# Mutating a minibinder against a Pseudomonas DUF2383 protein

The target is a DUF2383 domain-containing protein from Pseudomonas.

Target sequence: MPTLDKTIAHLTRLQAICVEGRRTCRLLASGAQDALLRDFLGERERDYSALIVCLQIQITTYGGRATWHVSLAGLWQRCWYELTSLFAPTNDRTRLEVALRLETRSRRGFESLLAQELSPEFHQQLDGYHQRTIAAVKQLQSALEQWPHLDTLKREHHPDSEQIDSERHPHKWGQGT

Starting binder sequence: MDLTDEEFEIADDVFDRLLRALINGDPGPEEESFRRAVRILREHGDEESARFQEELYERVRRR

Backbone model:
Amino acid sequence: MPTLDKTIAHLTRLQAICVEGRRTCRLLASGAQDALLRDFLGERERDYSALIVCLQIQITTYGGRATWHVSLAGLWQRCWYELTSLFAPTNDRTRLEVALRLETRSRRGFESLLAQELSPEFHQQLDGYHQRTIAAVKQLQSALEQWPHLDTLKREHHPDSEQIDSERHPHKWGQGT
Amino acid sequence: MDLTDEEFEIADDVFDRLLRALINGDPGPEEESFRRAVRILREHGDEESARFQEELYERVRRR
Repeated sequence: MPTLDKTIAHLTRLQAICVEGRRTCRLLASGAQDALLRDFLGERERDYSALIVCLQIQITTYGGRATWHVSLAGLWQRCWYELTSLFAPTNDRTRLEVALRLETRSRRGFESLLAQELSPEFHQQLDGYHQRTIAAVKQLQSALEQWPHLDTLKREHHPDSEQIDSERHPHKWGQGT
Repeated sequence: MDLTDEEFEIADDVFDRLLRALINGDPGPEEESFRRAVRILREHGDEESARFQEELYERVRRR
């Protein structure tokens, strides 16, 4: 396939993941019991929202079509399928599992897109989101390993402190008994 | 004919509200909003998406 068509395909595939990701993060956050999980999902939702817009700009620049032009039914049915575990009574562990599947799919989508020839400016923009997605996968994996302790989901908002991530305090908010 | 960005957001917002209603028990979409989304989808020939929205809407009504 021509390189341009491959790039458009990767852009639209990642955009579809981001549309699903925005919705999934909003839904999971609204049901989340732990504040660390809610805050984590809020940050991820904001990233997906921003990515939908920046990907649309690039898709349009290449003369491509937004993901919803390709298959809207397929996009919605995949989202429905990925969320079926939430229809029964559930807890934050299930929400972590759903989030991890989403972020793992997002990471693969970034890897595939970043392997394409992209303008240096756009590549740099994507690198920031990609690194946050890599971190999100690791944070979710650690939270599942340490369940019900969610300390690995804590934000990194201290400008001078990579050390703070390694010194996270245990955090358990009212997870029943 | 392809959905415009605005048409997509209208239809996607209805889908989001249907999911939130079924999973979290939130209020479902208003009937007018739902009918608008279905009309948009059918005007673009996307019968599969329109039927999917209708199935979810009926489930929300019956909950």

Every structure and binding outcome described here is a computational prediction, not a measurement.

## F52Y

Problem: What happens when Phe52, in the binder's third helix, becomes tyrosine?

Solution: The mutant is predicted to bind far worse than the starting design, which remains the reference. Phe52 nestles against the target's Trp76, Gln77 and Trp80, whereas the tyrosine version cannot be placed on the target with confidence. Tyrosine adds only a hydroxyl, so this site may lack the room or the hydrogen-bond partner that the group needs.

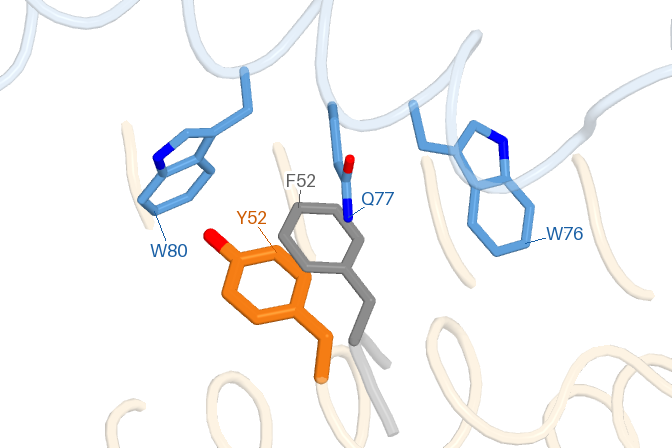
F52Y overlaid on the earlier pose, with the old side chain in gray, the new one in orange, and target residues Trp76, Gln77 and Trp80 in blue. Each close-up shows one of several predicted models, with close polar atoms joined by dashes; some don't hold up in repeat predictions, and the text doesn't count them.

## L19Q

Problem: How does glutamine fare in place of Leu19 in the binder's first helix?

Solution: Predicted affinity decreases sharply, and leucine stays. Leu19 lies against the target's Arg23 and Trp80. No reliable complex emerges for the mutant, but a polar amide is plausibly a poor substitute for hydrocarbon beside a tryptophan ring.

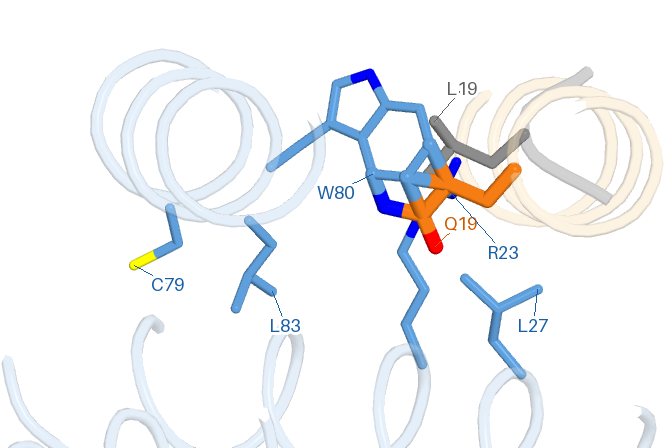
L19Q among target residues Arg23, Leu27, Cys79, Trp80 and Leu83.

## Q53L

Problem: What about the opposite exchange, glutamine to leucine, at position 53 in the binder's third helix?

Solution: This mutant is predicted to bind better and becomes the reference. Either side chain rests on the target's Trp76, but leucine probably offers the ring a better-matched nonpolar surface. The gain comes even though binder Phe15 loses touch with target Cys79, and binder Ile23 with target Leu86.

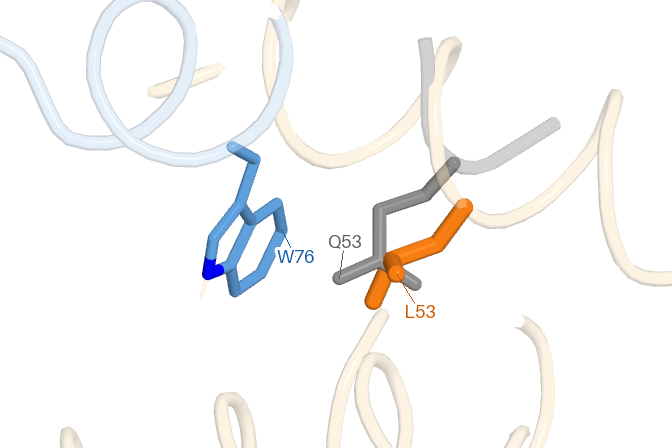
Q53L beside the target's Trp76.

## F8L

Problem: With Q53L in place, what does leucine do at Phe8 in the binder's first helix?

Solution: It brings a predicted loss and is dropped. In the reference, Phe8 touches the target's Val19, Trp68 and Leu72; leucine no longer reaches Val19. Binder Glu9 and Asp12 also lose their salt bridges to target Arg22, and binder Leu3 its backbone hydrogen bond to target His69. A smaller, branched side chain may cover this patch less well than a flat ring.

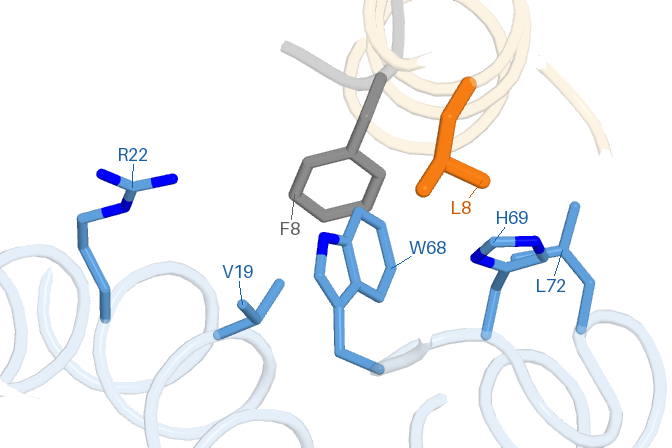
F8L with target residues Val19, Arg22, Trp68, His69 and Leu72.

## F8Q

Problem: And if the binder's Phe8 becomes glutamine?

Solution: The mutant is predicted to bind more weakly, so the reference stands. Gln8 contacts the target's Trp68, His69 and Leu72, hydrogen bonding to His69 and the Trp68 backbone. Contact with target Val19 and the salt bridges to target Arg22 again disappear. The new hydrogen bonds apparently do not make up for the missing aromatic ring.

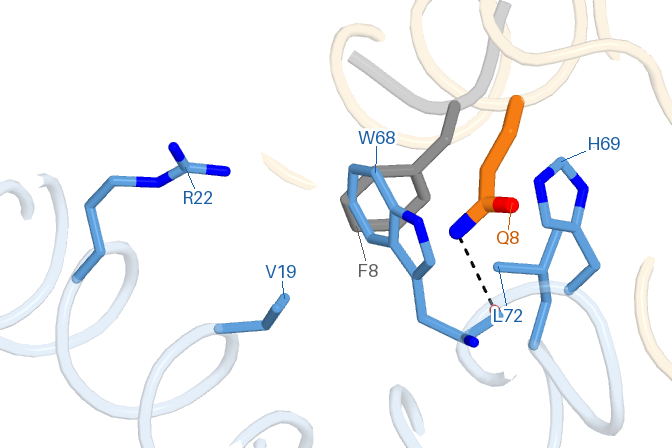
F8Q with target residues Val19, Arg22, Trp68, His69 and Leu72.

## L53I

Problem: Leucine and isoleucine are isomers. What follows from exchanging them at binder position 53?

Solution: A large predicted loss follows, and Leu53 is kept. Ile53 still meets the target's Trp76, while binder Asp2 and Ile23 lose their packing against target His69 and Leu83, respectively. These changes hardly explain so large an effect. Isoleucine branches next to the backbone, which may strain the helix or change how the side chain fits the ring.

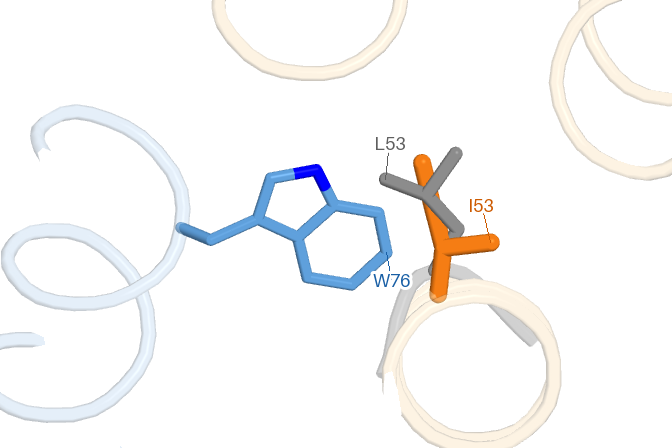
L53I beside the target's Trp76, with the old binder overlaid on the new pose.

## L53D

Problem: How does the binder respond to aspartate at the same position?

Solution: It is predicted to bind far more weakly, and the mutation is discarded. Leucine leans on the target's Trp76, but with aspartate the model finds no trustworthy arrangement of the complex. Taking a charged group out of water to sit against a ring is probably costly, and aspartate also favors helices less than leucine does.

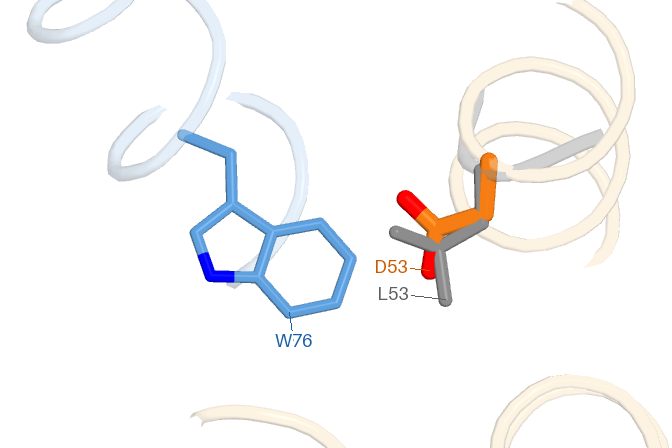
L53D overlaid on the earlier pose, next to the target's Trp76.

## F8W

Problem: What is the effect of enlarging the binder's Phe8 to tryptophan?

Solution: Predicted affinity is about the same, so the reference is unchanged. Trp8 keeps contact with the target's Trp68 and Leu72 but not Val19, and the salt bridges to target Arg22 vanish. Leucine and glutamine show those same losses, which suggests that having an aromatic ring here matters more than keeping those contacts.

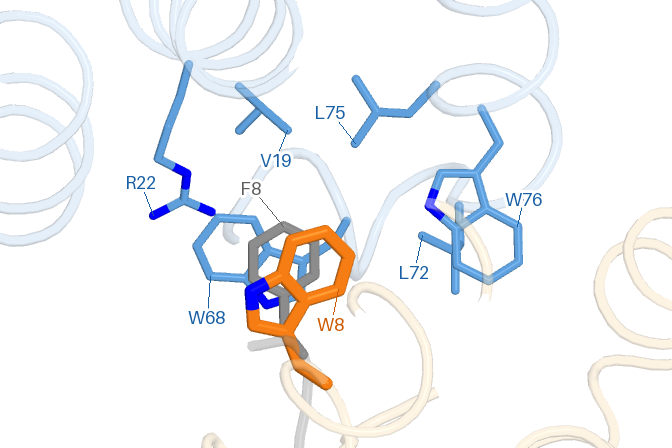
F8W among target residues Val19, Arg22, Trp68, Leu72, Leu75 and Trp76.

## D5A

Problem: Asp5 sits near the start of the binder's first helix. What if it is trimmed to alanine?

Solution: Predicted binding hardly moves, and the mutation is not carried forward. Asp5 only grazes the target's Gln56 and Trp68. Alanine settles against Trp68, and binder Leu3 gains a backbone hydrogen bond to that residue. The carboxylate seems dispensable, though the new contacts bring no clear benefit.

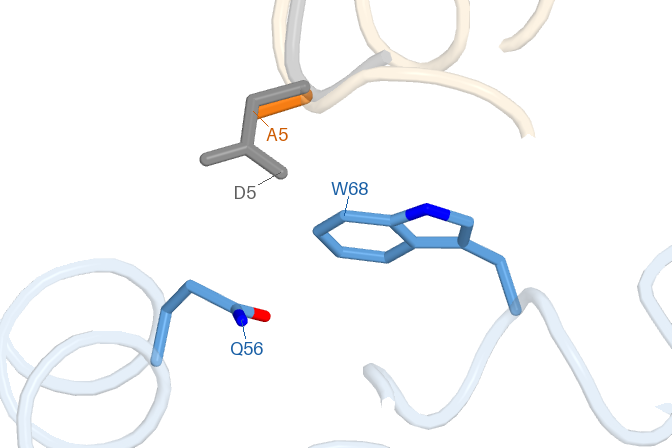
D5A near target residues Gln56 and Trp68.

## D12E

Problem: What comes of lengthening Asp12, in the binder's first helix, to glutamate?

Solution: The mutant is predicted to bind about as well as the reference, which keeps aspartate. Asp12 forms salt bridges with the target's Arg22 and Arg23 and a hydrogen bond to its Trp76. Glutamate gives up Arg22 but holds Arg23 and Trp76, so either acid appears able to do the job.

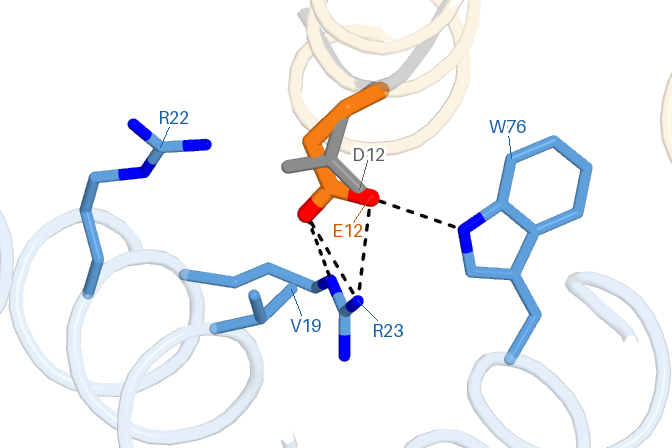
D12E with target residues Val19, Arg22, Arg23 and Trp76.

## D16H

Problem: One turn along the same binder helix, how does histidine compare with Asp16?

Solution: Predicted affinity decreases greatly, and Asp16 stays. In the reference, this aspartate forms salt bridges with the target's Arg23 and Arg26. Histidine touches target Arg26 and Leu27 but has no negative charge to offer the arginines, which is the likely cause of the loss.

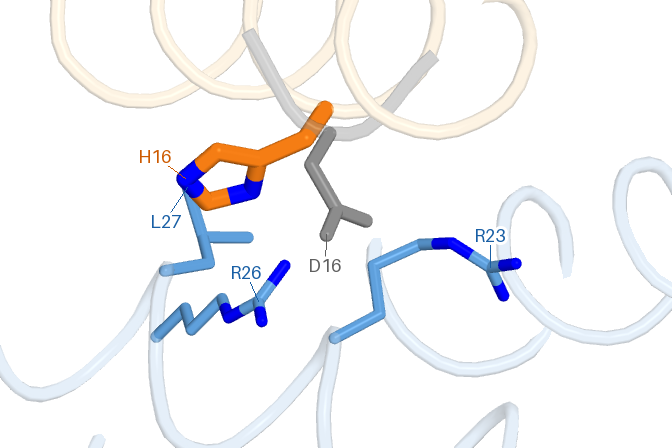
D16H facing target residues Arg23, Arg26 and Leu27.

## F15Y

Problem: What does an added hydroxyl do to Phe15 in the binder's first helix?

Solution: There is essentially no predicted change, and the reference keeps phenylalanine. Both rings lie against the target's Arg23 and Trp76, and tyrosine adds a hydrogen bond to the Trp76 backbone. That bond may simply repay the cost of removing the hydroxyl from water.

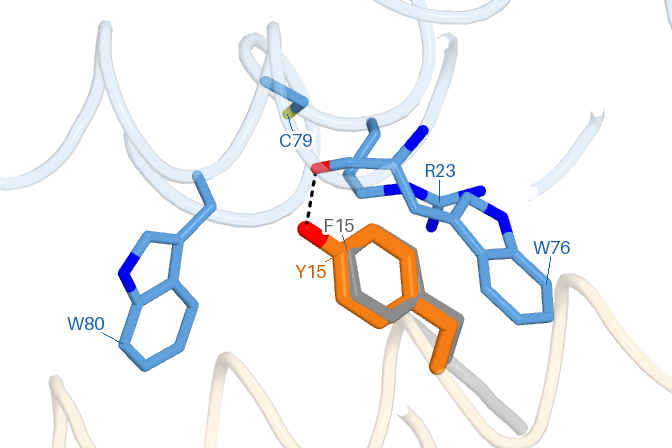
F15Y among target residues Arg23, Trp76, Cys79 and Trp80.

## D16M

Problem: Suppose the binder's Asp16 becomes a flexible, nonpolar methionine. What then?

Solution: The mutant is predicted to bind much worse and is set aside. Met16 still touches the target's Arg23, but the salt bridges to Arg23 and Arg26 are gone. As with histidine, binder Asn24 also loses its hydrogen bond to the backbone of target Leu27. Such different replacements faring alike point to a need for negative charge here.

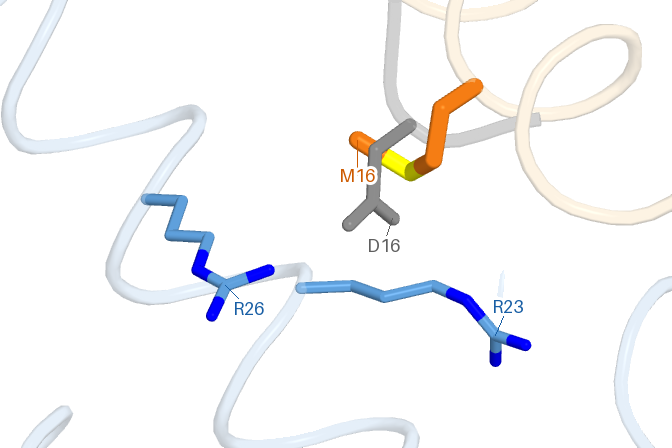
D16M facing target residues Arg23 and Arg26.

## L41N

Problem: In the binder's second helix, how does asparagine perform in place of Leu41?

Solution: Predicted affinity decreases, so leucine is retained. Leu41 presses against the target's Trp76, whereas asparagine only brushes that residue and target Leu72. The polar side chain probably leaves the tryptophan less well enclosed.

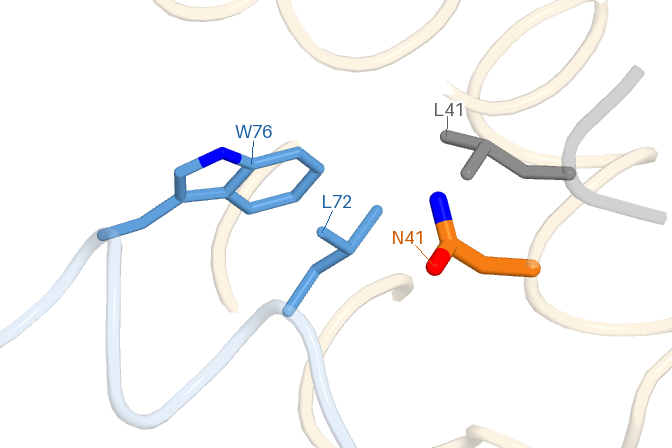
L41N near target residues Leu72 and Trp76.

## F8Y

Problem: What happens when the binder's Phe8 becomes tyrosine?

Solution: The mutant is predicted to bind more tightly, and F8Y joins Q53L in the reference. Tyr8 rests on the target's Trp68 and Leu72, while contact with target Val19 and the salt bridges to target Arg22 are lost. Farther along the helix, binder Leu19 gains contact with target Leu27 and Leu83, and binder Asn24 packs against Leu27. The result fits a preference for an aromatic ring, but the contacts do not clearly explain tyrosine's advantage, since no hydrogen bond to the target appears for its hydroxyl.

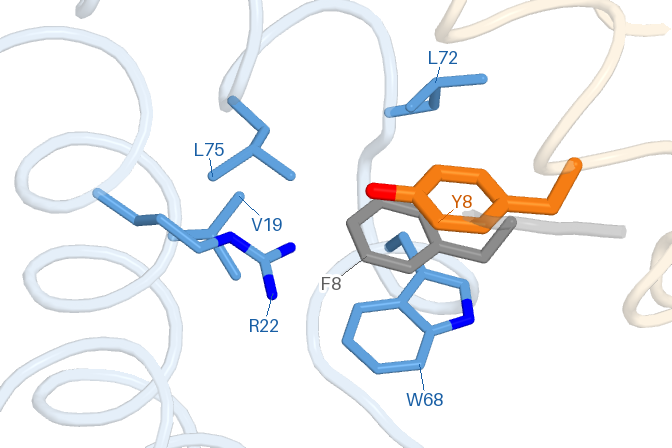
F8Y among target residues Val19, Arg22, Trp68, Leu72 and Leu75.

## L22R

Problem: Starting from Q53L+F8Y, what does arginine do at Leu22 in the binder's first helix?

Solution: The result is a predicted loss, and Leu22 stays. Leucine sits against the target's Trp80; arginine keeps that contact and also reaches target Thr84. A wider reach need not help, and here the charged group may suit the tryptophan's surroundings less well than compact, nonpolar leucine.

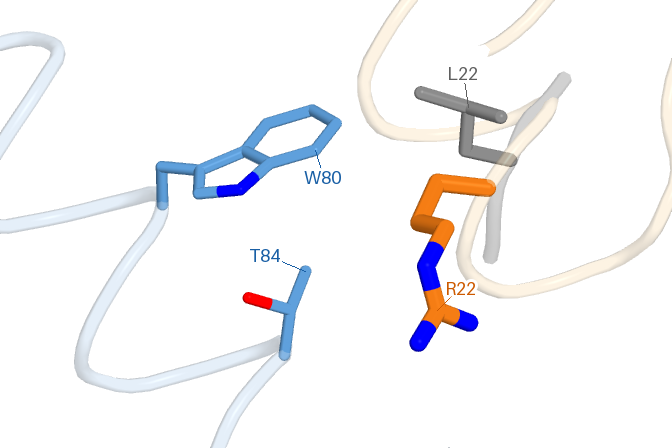
L22R beside target residues Trp80 and Thr84.

## Q53L+F8Y

The best design overall is Q53L+F8Y. It is predicted to bind far better than the starting design, and its interface is modelled with confidence.

Final binder sequence: MDLTDEEYEIADDVFDRLLRALINGDPGPEEESFRRAVRILREHGDEESARFLEELYERVRRR

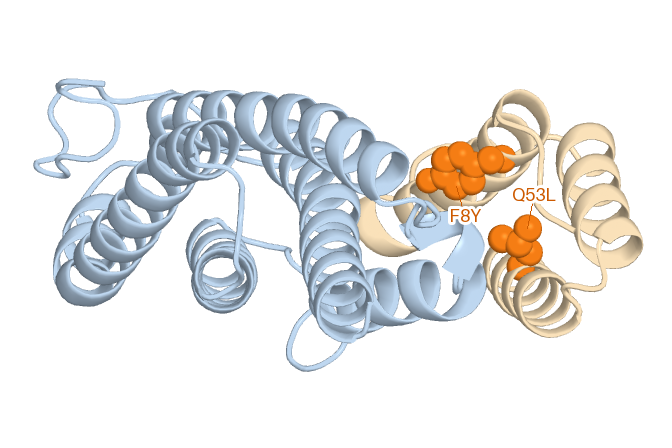
The whole final complex, with the target in pale blue, the binder in pale orange and the side chains changed by Q53L+F8Y as orange spheres.

## What does this target want from a binder?

The predictions favor a nonpolar cradle for the target's Trp76 and Trp80. Binder Ala11, Phe15, Leu41 and Leu53 surround Trp76, binder Leu19, Leu22 and Leu56 cover Trp80, and binder Phe52 spans both. Shape appears to matter as well as hydrophobicity, since leucine is strongly preferred to isoleucine at position 53.

Against the target's Trp68 and Leu72, the predictions favor an aromatic ring at binder position 8, with tyrosine the best of those tried. Near target Arg23 they favor acids on the binder: aspartate at 16, and either aspartate or glutamate at 12. Salt bridges to target Arg22 appear expendable, and the binder tolerates alanine at 5 or tyrosine at 15 without a predicted gain.

The predictions argue against removing the binder's charge at 16 or its ring at 8, adding a hydroxyl to its Phe52, and putting polar or charged side chains in place of its leucines at 19, 22, 41 and 53.